Designing a minibinder against a Chloroflexota nitroreductase

A phenylalanine on a loop stands out at this site on the target, a nitroreductase (possibly one domain of it) from unclassified Chloroflexota. All structures and binding effects here come from prediction, not from laboratory measurement.

Target sequence: MEDELVASGRFVRIEARGERTGLARRVTVGFVEDDEGPPGALLVAAGSSDTAWARNLVADPACRVRIGDRSFDAVAEPLEPAEHARAIRGLILRYGTPAEGLGHGPSFRLRPVAESTR

Starting binder, 67 residues: SKFEEFKKEVESRGPKKAEEVFDIFIKYSKTKEEGEKLVKELREKGKGLSDKEMIKSVFIDAIIYFN

Backbone model:
């Protein structure tokens, strides 16, 4: 089910280095497009600073991103407060009530850094 | 993560009815009250959906809520 939701563009898949193990970890999360950022940038958020995938991105921001038929390398950049608020509003608009708690944790811009194939 | 635990239980039980997946969702929710609130909203927005369609709707919300 997750693979179908990523392929349809409903969710994004992030592959990042695990903080503890150094091994690749994959997670499926909600996103919005960053209309004010570089082309192709995505905004993501976690509900808590203790969320494993968010901790991994803080520890090592290099990641691989997959959404629909796009796949690219990215750098996860923490959002400034105004950007965070915008991202959370967008996530709530896109995903509804389940996203209301995402404002309590960290948020990132996934900024594409190079062209890549899948 | 709580999403992976939710997912594992759903896959293990193989539920055919939306009510079974609602119960699992509430089980993993931060509080029973919060889980029941989200399930109520899922029922309202999913009025007329089949059990399969509702189970997918619950799974979508679970990705956001638990991850």
């Amino acid at each position: 089910m997750e693979d179908e939701l990523v392929a349809s563009g409903r969710f994004v898949r992030i592959e990042a280095r695990g903080e503890r193990t150094g091994l690749a970890r994959r997670v499926t999360v909600g996103f919005v497009e960053d209309d004010e950022g570089p082309p192709g940038a995505l905004l993501v958020a976690a509900g808590s600073s203790d969320t494993a995938w968010a901790r991994n991105l803080v520890a090592d921001p290099a990641c691989r991103v997959r959404i629909g038929d796009r796949s690219f390398d990215a750098v996860a950049e923490p959002l400034e407060p105004a950007e965070h608020a915008r991202a959370i509003r967008g996530l709530i608009l896109r995903y509804g009530t389940p996203a209301e708690g995402l404002g309590h944790g960290p948020s990132f811009r996934l900024r594409p850094v190079a062209e890549s194939t899948r | 993560s709580k999403f992976e635990e939710f997912k594992k239980e759903v896959e293990s039980r193989g539920p055919k009815k939306a009510e079974e997946v609602f119960d699992i969702f509430i089980k993993y929710s931060k509080t029973k009250e919060e889980g029941e609130k989200l399930v109520k909203e899922l029922r309202e927005k999913g009025k007329g959906l089949s059990d399969k369609e509702m189970i997918k709707s619950v799974f979508i919300d679970a990705i956001i809520y638990f991850n």

That phenylalanine, the target's F11, meets I60, I63 and I64 on the binder's fourth helix. The binder's first helix faces target E2, and its third faces target T97. Every swap is in the binder, and each mutant is compared with the baseline, the best design so far.

What does D61E do to a fourth-helix aspartate resting against target P98? The mutant comes out far behind in the prediction, and the model cannot place it reliably. The charge is unchanged, so the extra reach may put the carboxylate somewhere awkward.

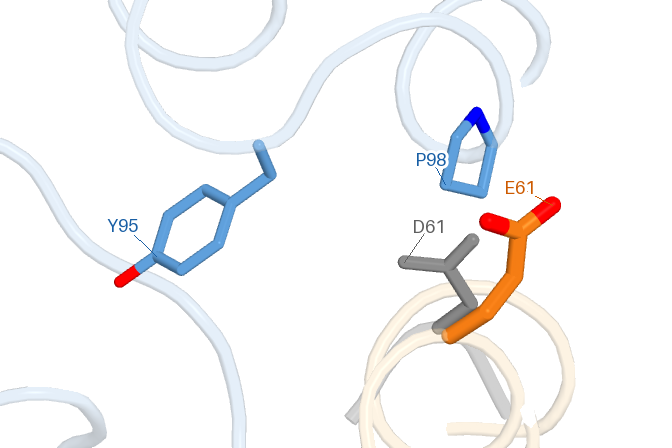
D61E near target Y95 and P98, with the old side chain gray, the new one orange and target residues blue. In every panel, a dashed line is a polar contact in that particular model; some don't hold up in repeat predictions, and the text doesn't count them.

How does K56R fare, where the lysine lies against target M1? It is predicted to strengthen binding and becomes the baseline. Arginine keeps M1 and adds a salt bridge to target E4, probably because its longer, broader tip reaches the acid more easily.

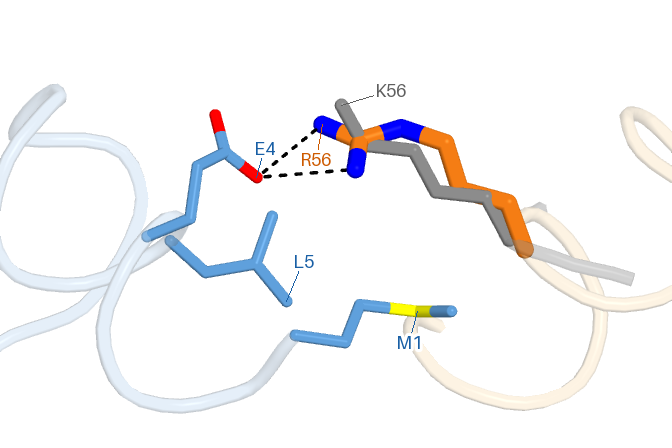
K56R with target M1, E4 and L5.

What about K7R, E41Y, R56I and Y65H? K7 and R56 pair with target E2 and E4, E41 grazes target T97, and Y65 touches target P98. The mutant is much less likely to bind, by the model, and finds no convincing position. Isoleucine cannot form a salt bridge, though any of the swaps could contribute.

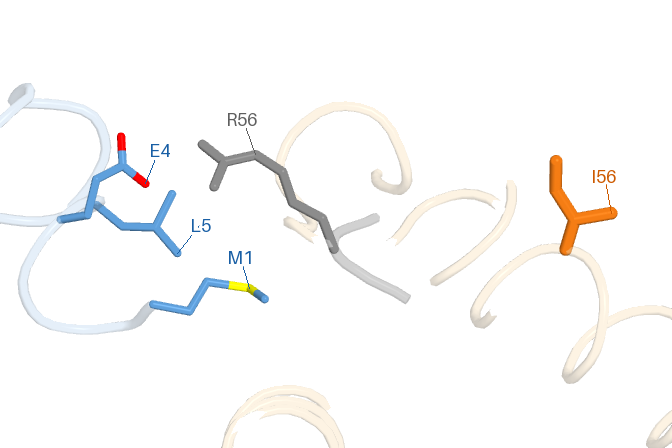
R56I overlaid on the earlier pose, with target M1, E4 and L5.

What happens with K7L, at the first-helix lysine that pairs with target E2? The prediction puts it far behind, with no dependable placement. Leucine offers a glutamate no counter-charge, which suggests the salt bridge matters.

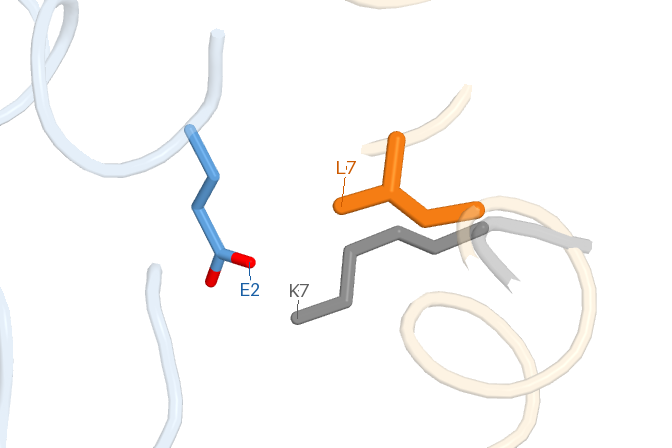
K7L overlaid on the earlier pose, with target E2.

How do F3Y, E41D, E53K and R56K work together? F3 and E41 brush target E2 and T97, E53 has no lasting contact, and R56 bridges to target E4. They are predicted to weaken binding greatly, leaving the docking uncertain. Giving up the arginine may contribute, but the effects cannot be separated.

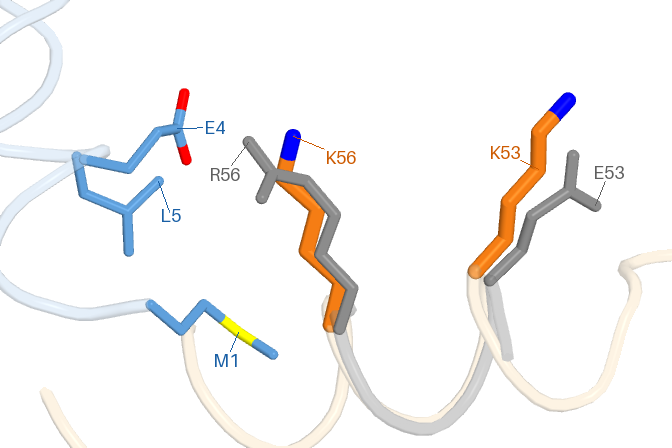
R56K and E53K overlaid on the earlier pose, with target M1, E4 and L5.

And F3Y with F22M? F3 only skims target E2, and F22, on the second helix, makes no regular target contact. This mutant comes out ahead in the prediction, and both swaps join the baseline. Y3 lies against E2 and hydrogen-bonds to it, while binder F59 loses that residue. The new hydroxyl is a plausible cause, although M22, still out of contact, could act through the fold.

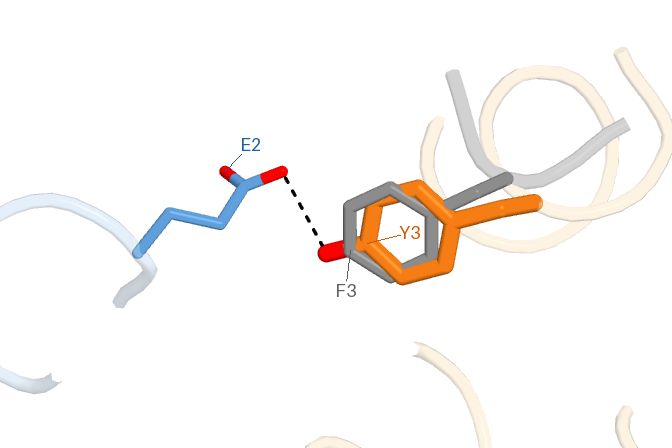
F3Y with target E2.

What does D61Y make of the aspartate's contact with target P98? By the model, this mutant is far less likely to bind. Y61 hydrogen-bonds to the backbone of target G96 instead, R56 gains target L5, and E41 no longer rests on target T97. The ring may shift the binder in these surroundings.

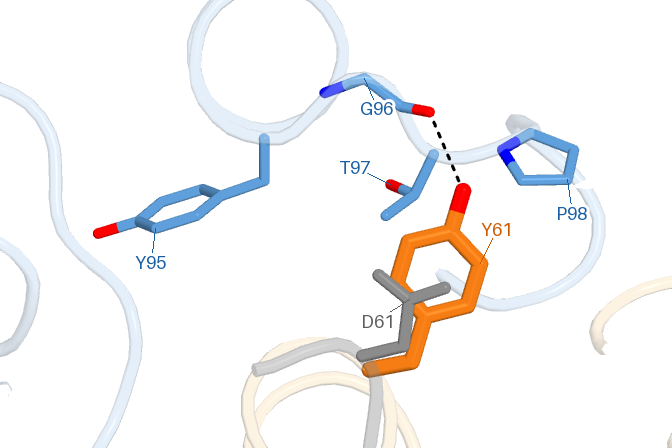
D61Y with target Y95, G96, T97 and P98.

What follows from E41D and R56K? E41 now hydrogen-bonds to target T97, and R56 meets target M1 and E4. The pair is predicted to weaken binding sharply. Neither new residue keeps a consistent contact, perhaps because both are shorter.

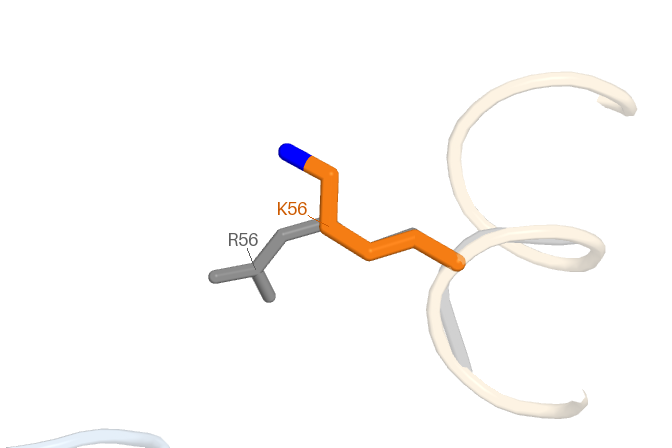
R56K, with the old binder overlaid on the new pose and no target residue close enough to draw.

How about L38Q, F59A, I63V and N67I? On the target, L38 covers T97 and P98, F59 meets M1, I63 meets F11 and T28, and the terminal N67 lightly touches A46, G47, T51 and W53. The mutant falls far behind in the prediction and has no trustworthy pose. Three nonpolar contacts shrink or turn polar, probably eroding the packing.

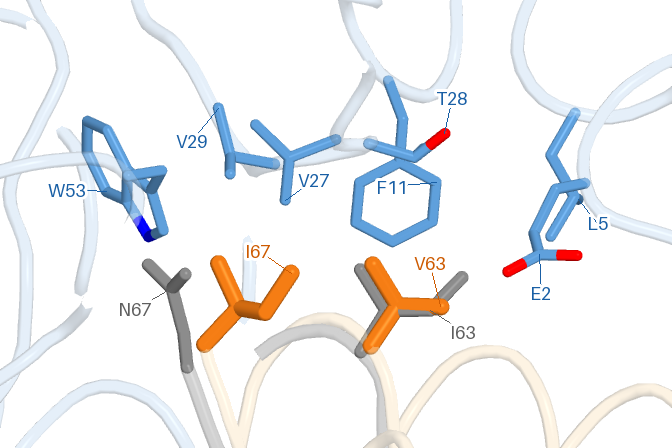
N67I and I63V overlaid on the earlier pose, with target F11, V27, T28 and W53.

What does K2R do at a first-helix lysine with no regular target partner? Predicted binding is about the same, and the baseline stays. Arginine keeps the charge and likewise finds no partner.

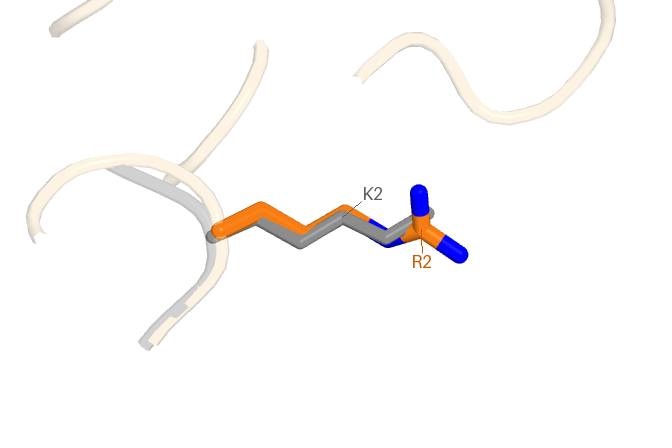
K2R, with no target residue close enough to draw.

And E5L, on the same helix and also without a regular partner? It is much less likely to bind, by the model, which cannot settle on a placement. The contacts do not explain this.

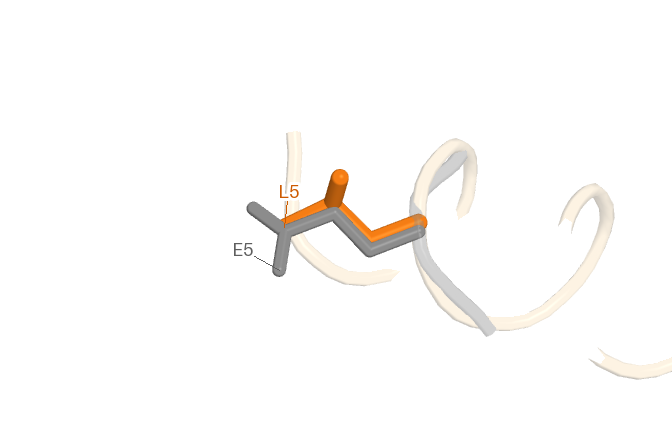
E5L overlaid on the earlier pose, with no target residue close enough to draw.

What comes of E4R, L38H, I64M and N67D? Binder E4 sits near the like-charged target E2, L38 covers target T97 and P98, I64 nestles among target F11, Y95, P98 and A99, and N67 grazes target W53 and its neighbors. The mutant comes out far behind in the prediction, without a credible pose. Disturbed packing may outweigh any relief of charge repulsion.

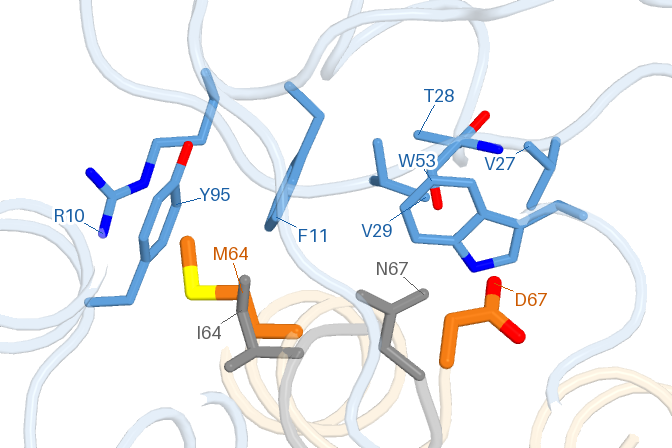
I64M and N67D overlaid on the earlier pose, with target F11, T28, W53 and Y95.

How does the binder take K7P, L38M, F59D and I63M? The old residues meet target E2, T97 and P98, M1, and F11 and T28, respectively. The set is predicted to weaken binding severely, and no reliable complex emerges. Proline removes a salt bridge and can break a helix, while aspartate puts charge against methionine; either might be responsible.

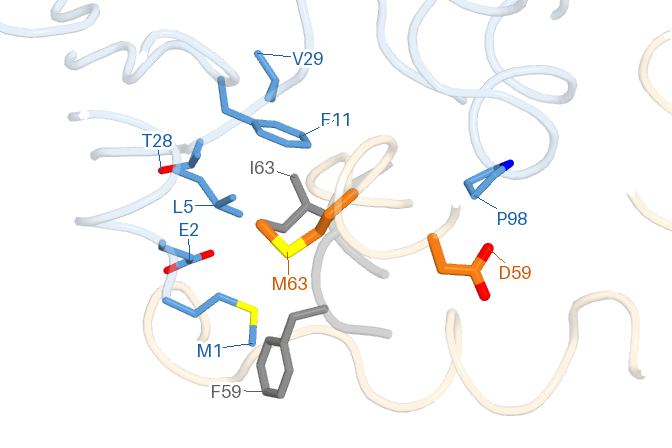
I63M and F59D with target M1, L5, F11 and T28.

What of Y3F, T31S, R56L and D61L? Y3 hydrogen-bonds to target E2, R56 pairs with target E4, D61 touches target P98, and the loop residue T31 has no lasting contact. The model finds the mutant far less likely to bind and cannot position it firmly. Losing polar links to both glutamates is a likely factor.

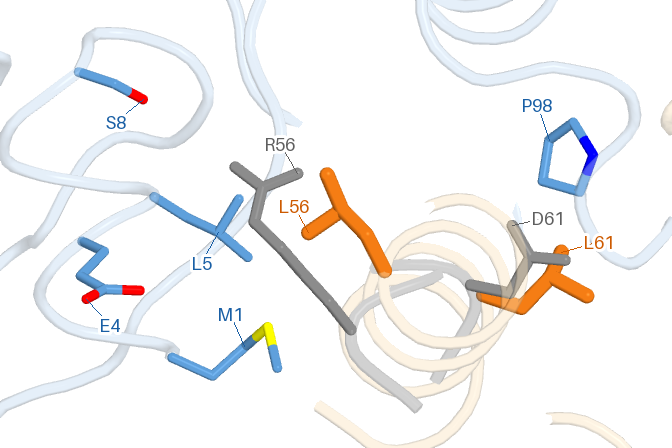
R56L and D61L with target M1, E4, L5 and P98.

What if Y3F and R56L come with E33K and S57D? Y3 and R56 hold those same target glutamates, while E33 and S57 lack regular partners. This mutant also lands far behind in the prediction, its placement unresolved. The shared swaps again point to the lost hydroxyl and charge, without isolating either.

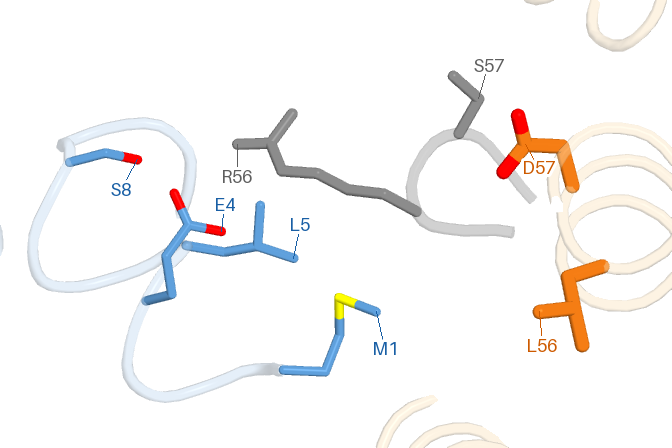
R56L and S57D overlaid on the earlier pose, with target M1, E4, L5 and S8.

How do E41D, R56K, D61Y and I64V combine? On the target, E41 bonds to T97, R56 meets M1 and E4, D61 touches P98, and I64 sits among F11, Y95, P98 and A99. The combination is predicted to strengthen binding, and all four swaps enter the baseline. Each new residue keeps its predecessor's contacts, binder K37 gains a salt bridge to target E100, and N67 reaches target V27. Three of these swaps fared badly before, so the smaller valine may let the helix settle and accommodate them, though I64V is never tested alone.

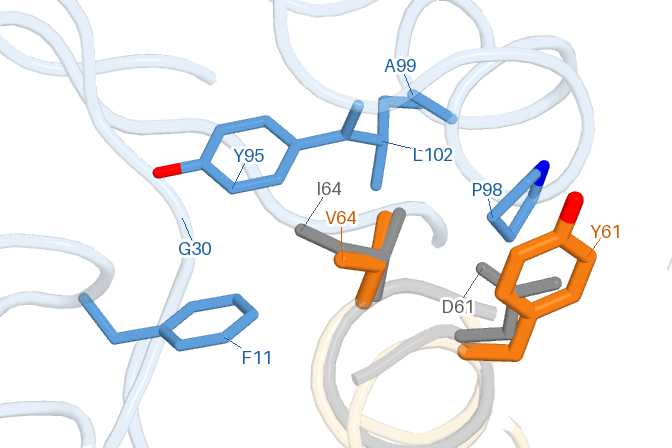
I64V and D61Y with target F11, Y95, P98 and A99.

What do L38Y and F59V do, where L38 covers target T97 and P98 and F59 meets target M1? The mutant is much less likely to bind, by the model. Both positions keep their partners, but Y3 loses its hydrogen bond to target E2, and K7 no longer lies against it. The changed bulk may tilt the first helix away.

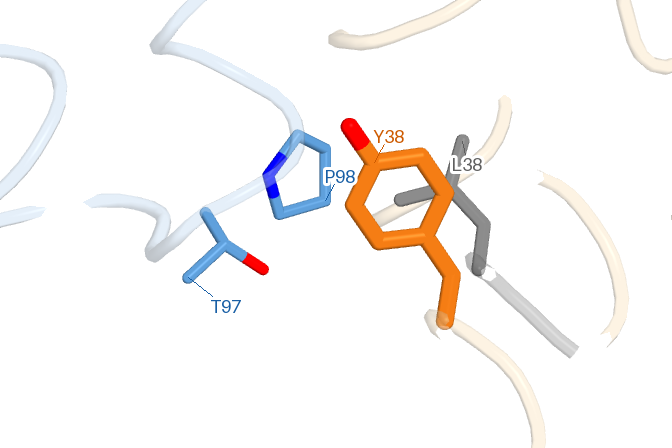
L38Y with target T97 and P98.

How about V21I, D51N, K56L and V64I? V21 and D51 have no lasting target contacts, K56 meets target M1 and E4, and V64 sits among target F11, Y95, P98 and A99. The prediction places this mutant far behind. L56 touches M1, E4 and target L5 but forms no salt bridge, and I64 misses P98 and A99. K7 loosens from target E2, and N67 loses a backbone hydrogen bond to target W53. Both the lost charge and the added bulk could contribute.

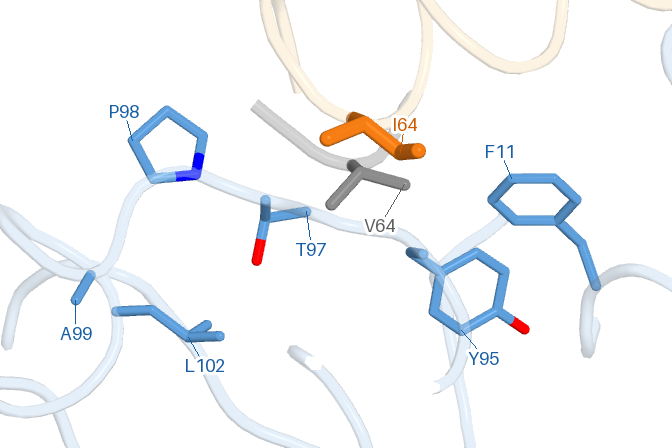
V64I with target F11, Y95, P98 and A99.

What does Y3V do to the tyrosine that hydrogen-bonds to target E2? It is predicted to weaken binding greatly. Valine only skims E2, K7 stops resting against it, and N67 slips from target V27. The tyrosine's reach and hydroxyl probably help seat the whole binder.

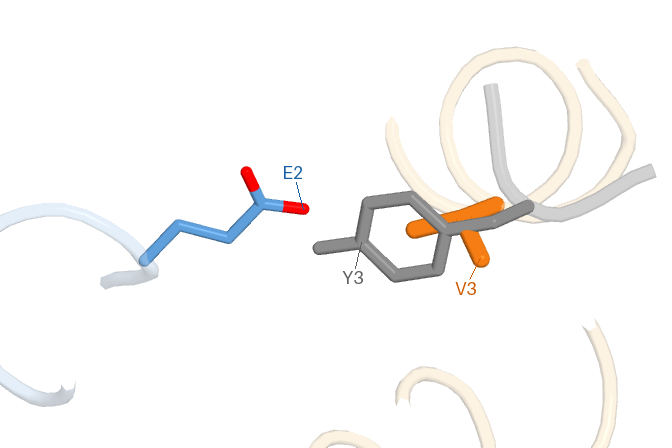
Y3V with target E2.

The best design carries F3Y, F22M, E41D, D61Y and I64V, with lysine restored at 56. It comes out far ahead of the start in the prediction, with a confidently modelled interface.

Its sequence: SKYEEFKKEVESRGPKKAEEVMDIFIKYSKTKEEGEKLVKDLREKGKGLSDKEMIKSVFIYAIVYFN

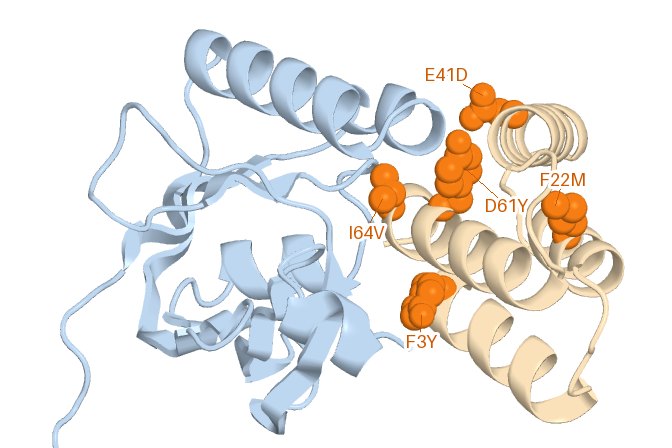
The final complex, with the target pale blue, the binder pale orange and side chains that differ from the start as orange spheres.

Against this target, the predictions favor a nonpolar core of binder I60, I63 and V64 around target F11, flanked by F59 on target M1 and by L38 and Y61 on target P98. The target's glutamates favor polar partners: tyrosine at 3 and lysine at 7 for E2, a positive side chain at 56 for E4, and K37 for E100. An acid at 41 hydrogen-bonds to target T97, and N67 bonds to target T28 and W53. The predictions argue against nonpolar replacements at 3, 5, 7 and 56, and against mutants that shrink or charge position 59. They favor D41, K56, Y61 and V64 as a set, so avoid assuming that one will help without the others.